# Side-chain swaps in a minibinder against a bacterial SnoaL-like domain protein

Target, the SnoaL-like domain protein: MDAEHTLLQRLRAANEAWTQGRPEEVAEFFHPSVVMAAPDGRVLVRGRVEMVQSFVDYAEGARTVRFEEFEHRVQVSGDTAVVSYLFEVEYVVLEEPGVNHVERGRELLVFARGGERDDWTVIWREQTPLDAPELD

Starting minibinder, 63 residues: MSRLFYLPSIKLFIAIRRVERRLKATSSPEEKEKIKKEGRKKIKKEFPPYEPEIEQVFDHYFK

Predicted complex (target, then binder):
């Protein structure tokens, strides 16, 4: 199985896990020292523990109605890989039943592996919102 | 509003939704300003990495 197929399979499994009420399963997707950053460079999340907690928080406060991923791009260079893709998520906040939210974005992931083993984990994560702001 | 927040910041989104609901339930302009001022301060303290997004919501979305 080539690296691109492995990377996309891992991504799909992680997205299924948190969207289907199994947020703690994403732990193996992330490197212990992973960082999530905003597009302007601000660090939003430091480390796997905080990262997994953010998915646990989501699963405790919301229910996913639908999640789609598409337009994947993969670049593999040795033991490093970059994956980007578009997503759309529809969800309900549990304390506001009957109000559906839809968010669209691009996610960028940098993976690393230990040599020739297929133990790819994410070391850097970014998301860019694609929806027009409602505040103008 | 949902279009301004990064996954997985659901707690921030929920906190902002709570302020919005309180504002909609309140008719007094004086009380609305108090709710906005206290909400801005509390949410910024709880979610420091998101300060620019929080300021944009309170400056432009909440009237």
């Amino acid at each position: 199985m080539d690296a691109e197929h492995t990377l996309l399979q891992r991504l799909r499994a992680a997205n299924e896990a948190w969207t289907q009420g199994r947020p703690e399963e994403v732990a193996e997707f992330f490197h212990p020292s992973v960082v999530m950053a905003a597009p302007d460079g601000r660090v939003l999340v430091r480390g796997r523990v905080e990262m997994v907690q953010s998915f646990v928080d989501y699963a405790e406060g919301a229910r996913t109605v639908r999640f789609e991923e598409f337009e994947h791009r993969v670049q593999v260079s040795g033991d490093t890989a970059v994956v980007s893709y578009l997503f759309e998520v529809e969800y309900v906040v549990l304390e506001e039943p009957g109000v559906n939210h839809v968010e669209r974005g691009r996610e960028l992931l940098v993976f690393a592996r230990g040599g020739e083993r297929d133990d790819w984990t994410v070391i850097w994560r970014e998301q860019t919102p694609l929806d027009a702001p409602e505040l103008d | 509003m949902s279009r301004l927040f990064y996954l997985p910041s659901i707690k921030l989104f929920i906190a902002i939704r709570r302020v919005e609901r309180r504002l909609k339930a309140t008719s007094s302009p004086e009380e609305k300003e108090k709710i906005k001022k206290e909400g801005r301060k509390k949410i910024k303290k709880e979610f420091p990495p998101y300060e620019p997004e929080i300021e944009q919501v309170f400056d432009h979305y909440f009237k």

The site combines a largely nonpolar surface, including target M36, L44, Y58, F87, Y91 and V93, with the charged target residues R42, D57, E95 and E96. The binder meets it with its N-terminal loop, helix 1 and the region where helix 3 begins. All structures and effects on binding are estimates from a prediction model, not measurements.

Each step is made from, and compared with, the best design so far. Residues belong to the binder unless marked as the target's.

## 1. L7M

L7M is predicted to be tolerated, but is not kept. In the N-terminal loop, L7 rests against target W18, F87 and V89 and makes a backbone hydrogen bond to target Q127. Methionine retains only target F87, which suggests the other contacts are dispensable here.

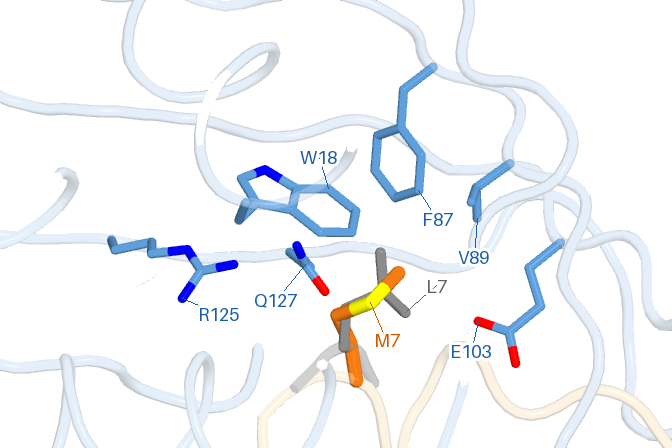
L7M, with the old side chain gray, the new one orange, and target residues including W18, F87 and V89 blue. Each close-up shows one of several predicted models, with close polar atoms joined by dashes; a bond that most other predictions lack is treated as absent in the text.

## 2. R17H+Q56L

R17H+Q56L gives a poorer predicted binder. On helix 1, histidine trades arginine's salt bridge with target E96 for a hydrogen bond and no longer reaches target H101. Position 56 makes no lasting target contact, so the lost charge pair is the likelier cause.

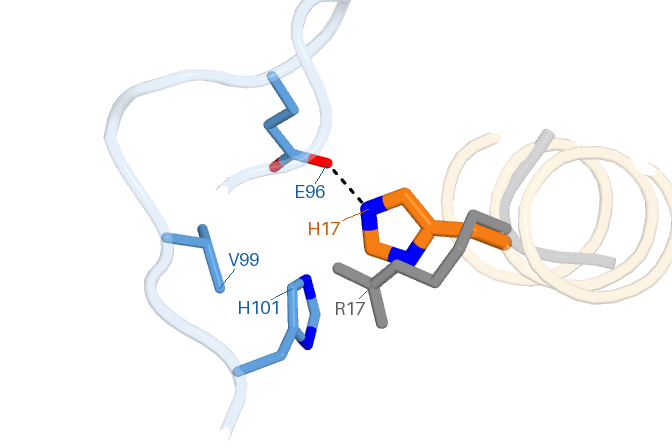
R17H beside target E96, V99 and H101.

## 3. Y6L+L7Y+I16L+P49A

With Y6L+L7Y+I16L+P49A, computed binding goes up, and all four swaps carry forward. Position 6 leaves the interface, while Y7 takes over its contacts with target A38, P39 and L44. A49 keeps the backbone hydrogen bond to target R42 but loses target L44, and position 16 stays off the target. An aromatic ring may cover this nonpolar patch better from position 7, though no swap is isolated.

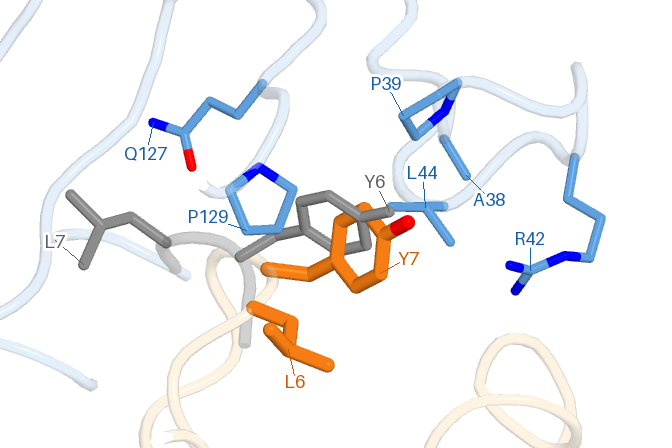
L7Y and Y6L near target A38, P39 and L44, with the old binder laid onto the new pose.

## 4. Q56L

Q56L alone ranks about the same and is dropped. Neither side chain at this helix 3 position engages the target, and new contacts elsewhere bring no clear gain. This supports R17H as the harmful swap in step 2.

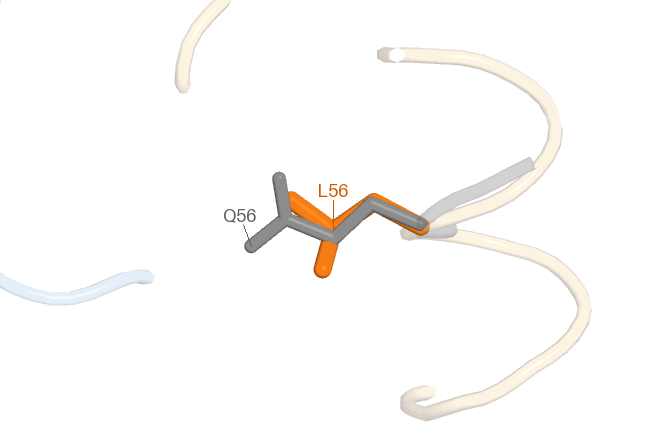
Q56L, with no target residue close enough to draw.

## 5. R3E+L6E+P8S+I10W

The modelled interaction gets weaker with R3E+L6E+P8S+I10W. On helix 1, W10 adds target G61, Y91 and V93 to isoleucine's contacts, but the binder shifts. Y7 loses target A38 and P39, and K11 loses its salt bridge to target D57. Tryptophan's bulk may be responsible, as may repulsion between E6 and nearby target E103.

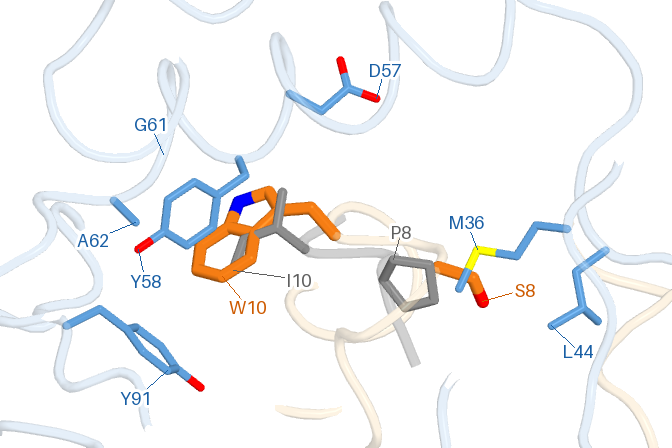
I10W and P8S with target M36, D57, Y58 and Y91.

## 6. S28D

S28D leaves computed binding essentially unchanged and is not retained. This loop position has no persistent target partner as either serine or aspartate.

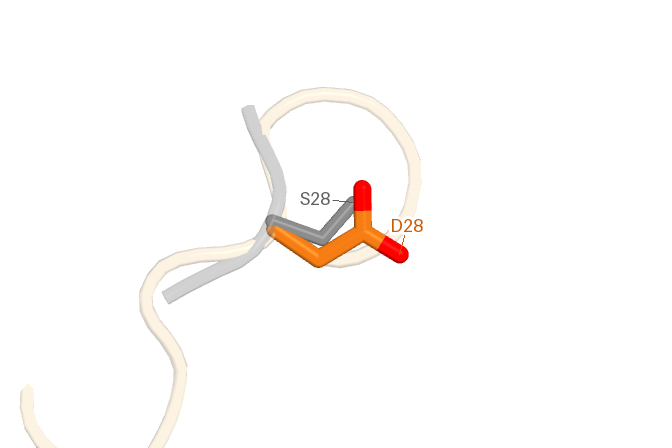
S28D, with no target residue in drawing range.

## 7. P8G

P8G is predicted to be advantageous and joins the best design so far. Proline lies against target M36, whereas glycine only grazes target Q127. R3 gains contact with target Y58 and a salt bridge to target E103, although helix 1 loses some contacts, including the K11 bridge to target D57. Glycine's flexibility may let the loop settle more favorably.

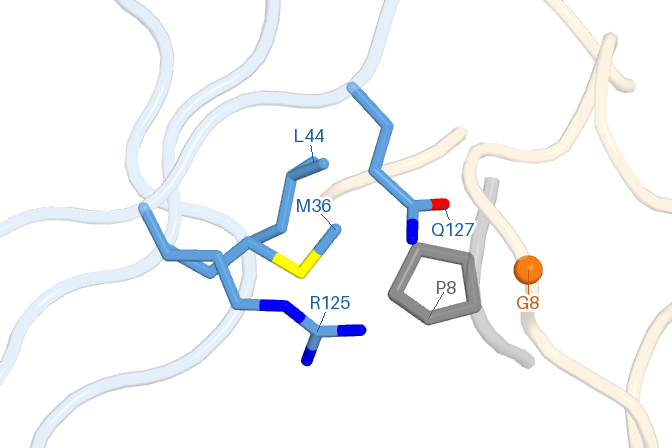
P8G near target M36 and Q127.

## 8. Y50F+Y61T

Y50F+Y61T ranks worse. In the loop before helix 3, F50 meets target L44 as tyrosine does, and position 61 has no stable target contact either way. The binder moves, breaking the R3 bridge to target E103 and bringing F5 against target W18, Y58 and V89. Contacts at the swapped positions do not explain the decline.

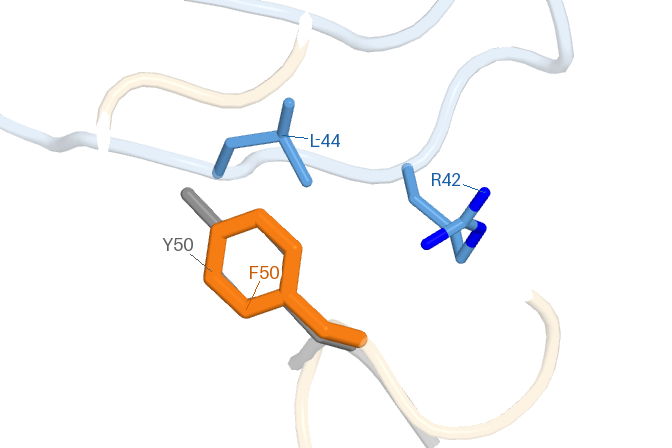
Y50F beside target R42 and L44.

## 9. F13V+S28D

F13V+S28D makes a comparable predicted binder and is set aside. On helix 1, F13 nestles against target Y91, V93 and H101, which the smaller valine scarcely reaches, while D28 remains off the target. The N-terminal loop exchanges contacts, including a new backbone hydrogen bond from S2 to target V102, which might compensate.

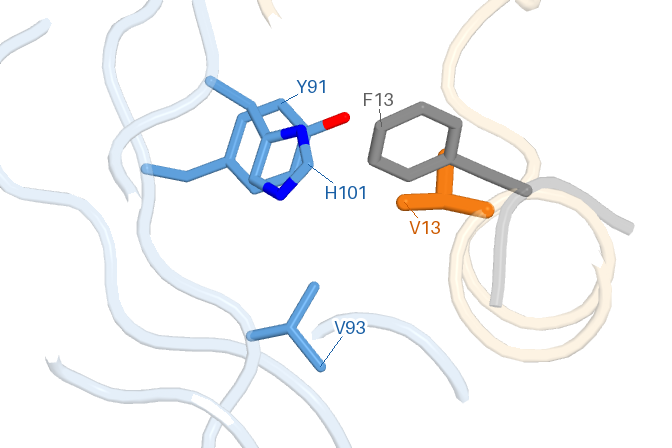
F13V with target Y91, V93 and H101.

## 10. L4V+S9N

With L4V+S9N, the modelled interaction gets stronger, and both swaps are kept. L4 touches target F87, E103, R104 and P129, yet neither new loop residue holds a target contact. Instead, F5 gains target E103, Q127 and T128 as R3 disengages. Shortening residue 4 may free this surface for the neighboring ring, though N9 could also shape the loop.

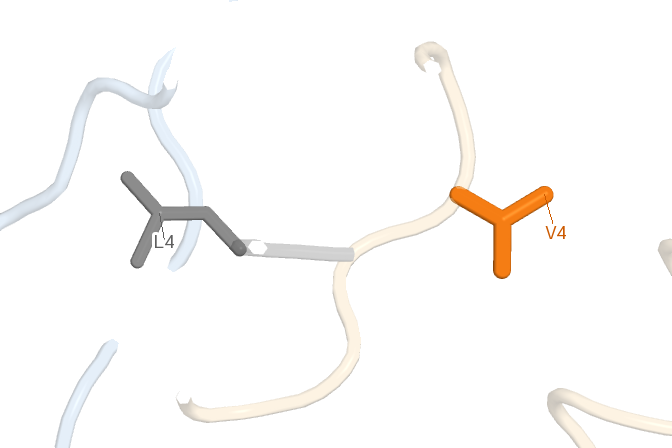
L4V, with the old binder laid onto the new pose and no target residue near enough to draw.

## 11. R21D+A49W

Computed binding goes down with R21D+A49W. On helix 1, R21 forms salt bridges with target E95 and E96; aspartate removes both and puts a negative charge near the latter. W49 keeps the backbone hydrogen bond to target R42 and adds contact with target L44, so the charge reversal is the more plausible cause.

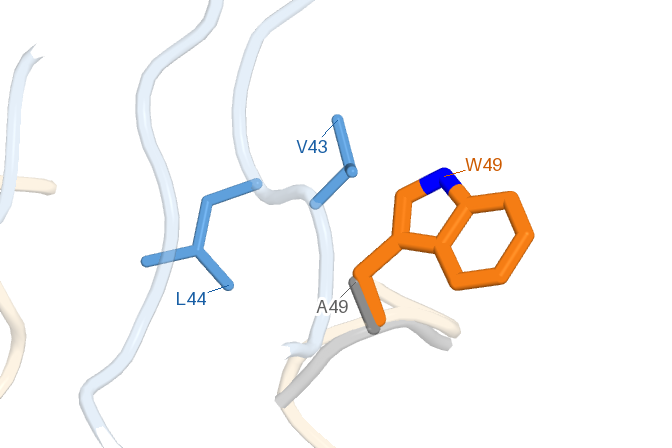
A49W beside target V43 and L44.

## 12. F5Y

F5Y ranks level with the best design so far, which stays as it is. Tyrosine hydrogen-bonds to target Q127 and still meets target P129, but gives up target F87, E103 and T128. The polar gain may balance the lost packing.

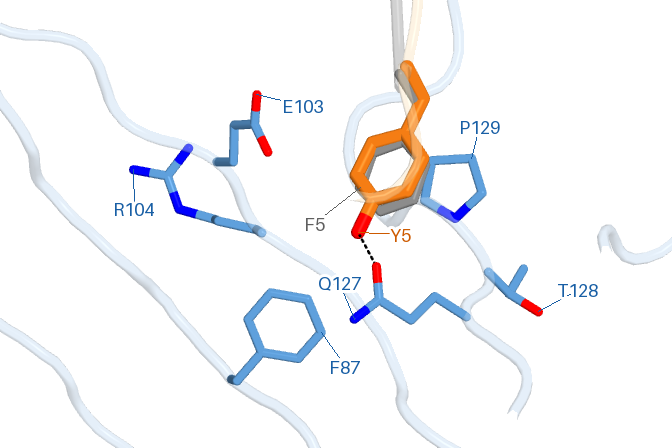
F5Y among target F87, E103, Q127 and P129.

## 13. I10L+R21E

I10L+R21E is predicted to be damaging. Leucine keeps target Y58 and A62 and adds target G61, but loses target D57 and Y91. E21 forfeits both salt bridges and sits close to the like-charged target E96. This echoes step 11, although the altered shape at position 10 may contribute.

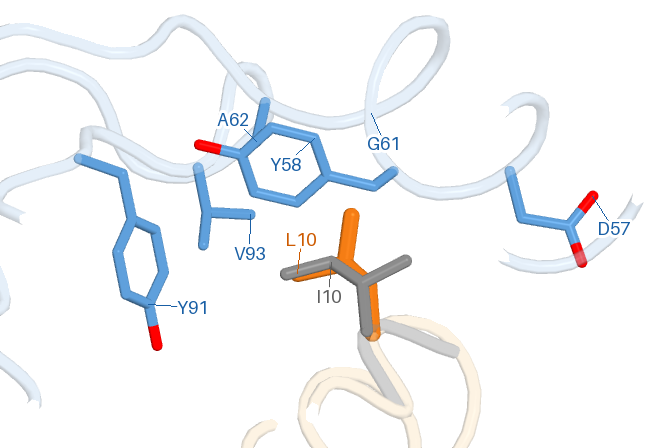
I10L among target D57, Y58, G61, A62 and Y91.

## 14. R3S+Y7R

R3S+Y7R is a poorer predicted binder. S3 gains a hydrogen bond to target E103, but R7 retains only target L44 of tyrosine's partners. The binder repositions, and F5 loses target Q127, T128 and P129. A flexible, charged chain probably covers the nonpolar patch less well than a ring.

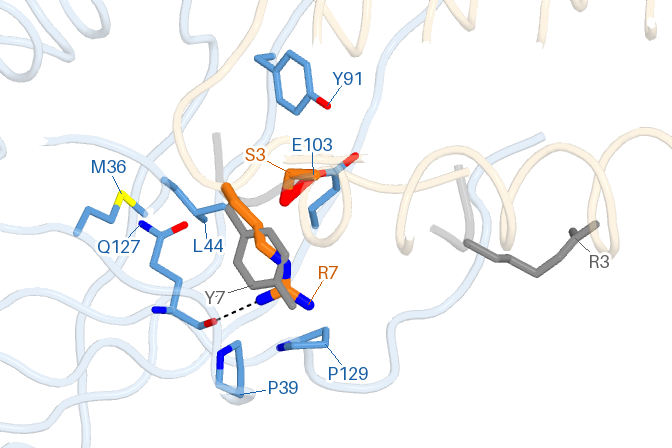
Y7R and R3S with target P39, L44, E103 and Q127.

## 15. L6Y

L6Y has little effect on the modelled interaction and is not adopted. Both side chains merely brush target E103, so the ring appears to have little to contribute from this loop position.

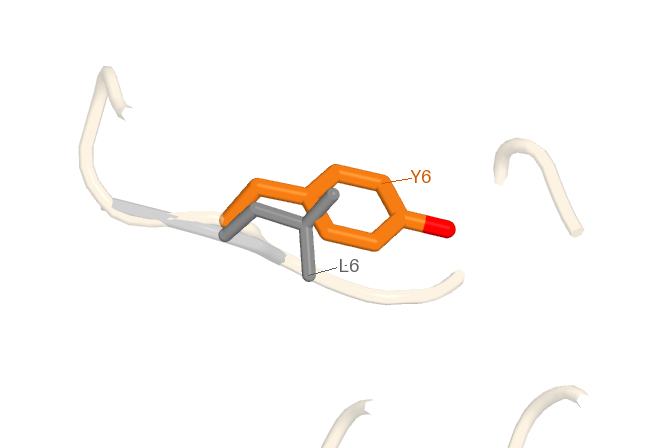
L6Y, with no target residue close enough to show.

## 16. F13V+K34R

F13V+K34R is predicted to be tolerated, without being carried forward. Valine again loosens contact with target Y91, V93 and H101, and position 34 on helix 2 stays outside the interface. Together with step 9, this suggests the F13 ring is not essential.

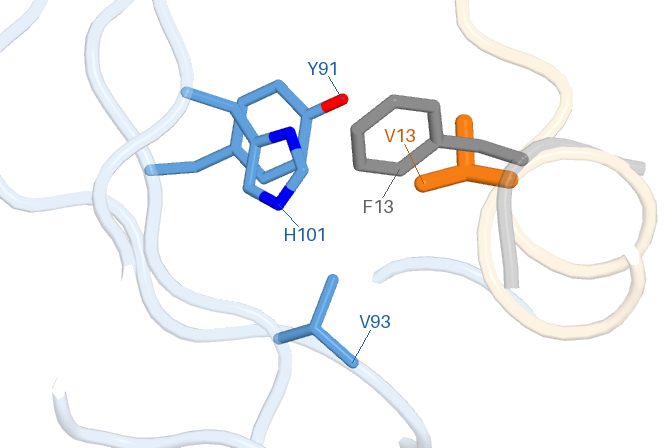
F13V facing target Y91, V93 and H101.

## 17. K11F+R17I+R21H+P52W

K11F+R17I+R21H+P52W ranks far worse. The binder cannot be placed reliably, so its new contacts are unknown. The swaps remove positive charges paired with target D57, E95 and E96, and enlarge a helix 3 residue beside target R42. Losing these salt bridges together is a plausible explanation.

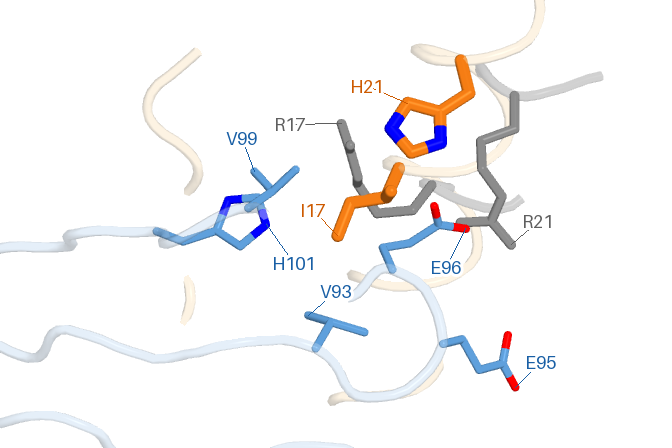
R21H and R17I with target E95, E96 and H101.

## 18. Y7I+I10R+R21M+E53Y

Computed binding falls steeply with Y7I+I10R+R21M+E53Y. No dependable bound arrangement emerges, leaving only the old contacts to reason from. The swaps remove the Y7 ring, put a charge where I10 meets target Y58, A62 and Y91, and eliminate charge pairs with target E95, E96 and R42. Any of these could contribute.

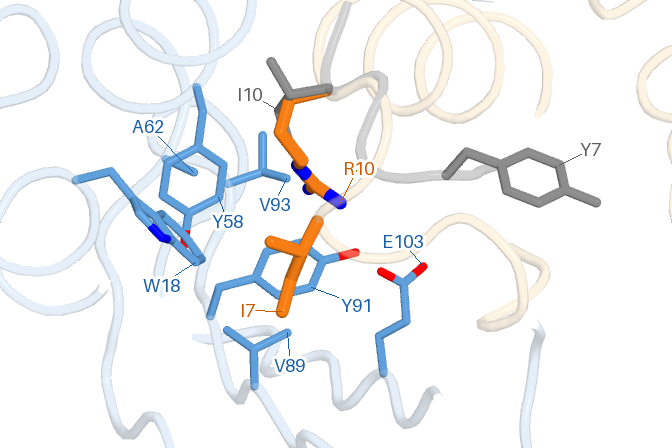
Y7I and I10R near target W18, Y58 and Y91, with the variant laid onto the earlier design's pose.

## The final design and what the target wants

The best design overall comes from step 10. It carries L4V+Y6L+L7Y+P8G+S9N+I16L+P49A and is a far better predicted binder than the start, with a confidently modelled interface.

Final sequence: MSRVFLYGNIKLFIALRRVERRLKATSSPEEKEKIKKEGRKKIKKEFPAYEPEIEQVFDHYFK

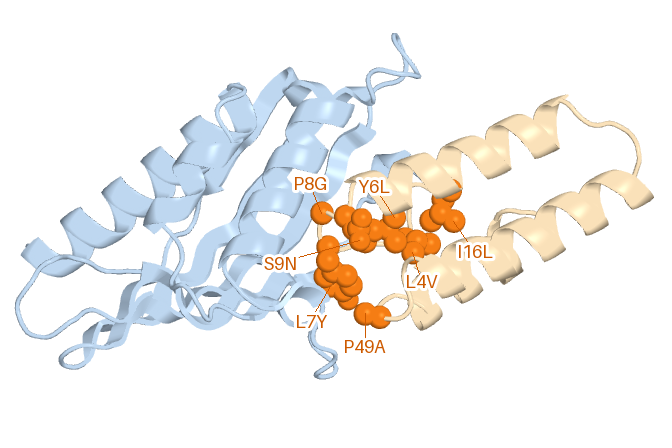
The whole final complex, with the target pale blue, the binder pale orange and side chains that differ from the start as orange spheres.

The predictions favor an N-terminal loop with two aromatic anchors: phenylalanine or tyrosine at position 5 against target Q127 and P129, and tyrosine at 7 over target A38, P39 and L44. Glycine is preferred to proline at 8, the only gain traced to a single swap.

On helix 1, they favor a compact nonpolar I10 against target Y58, A62 and Y91, while position 13 accepts phenylalanine or valine. Positive side chains complement the target's acids: K11 faces target D57, and R17, R18 and R21 face target E95 and E96. Farther along, Y50 covers target L44, and the A49 backbone, P52 and acidic E53 hold target R42.

The predictions argue against acids at 21, stripping positive charge from helix 1, arginine at 7, and bulky or charged residues at 10. These cautions are inferred from combined swaps, so the cost of each alone remains uncertain.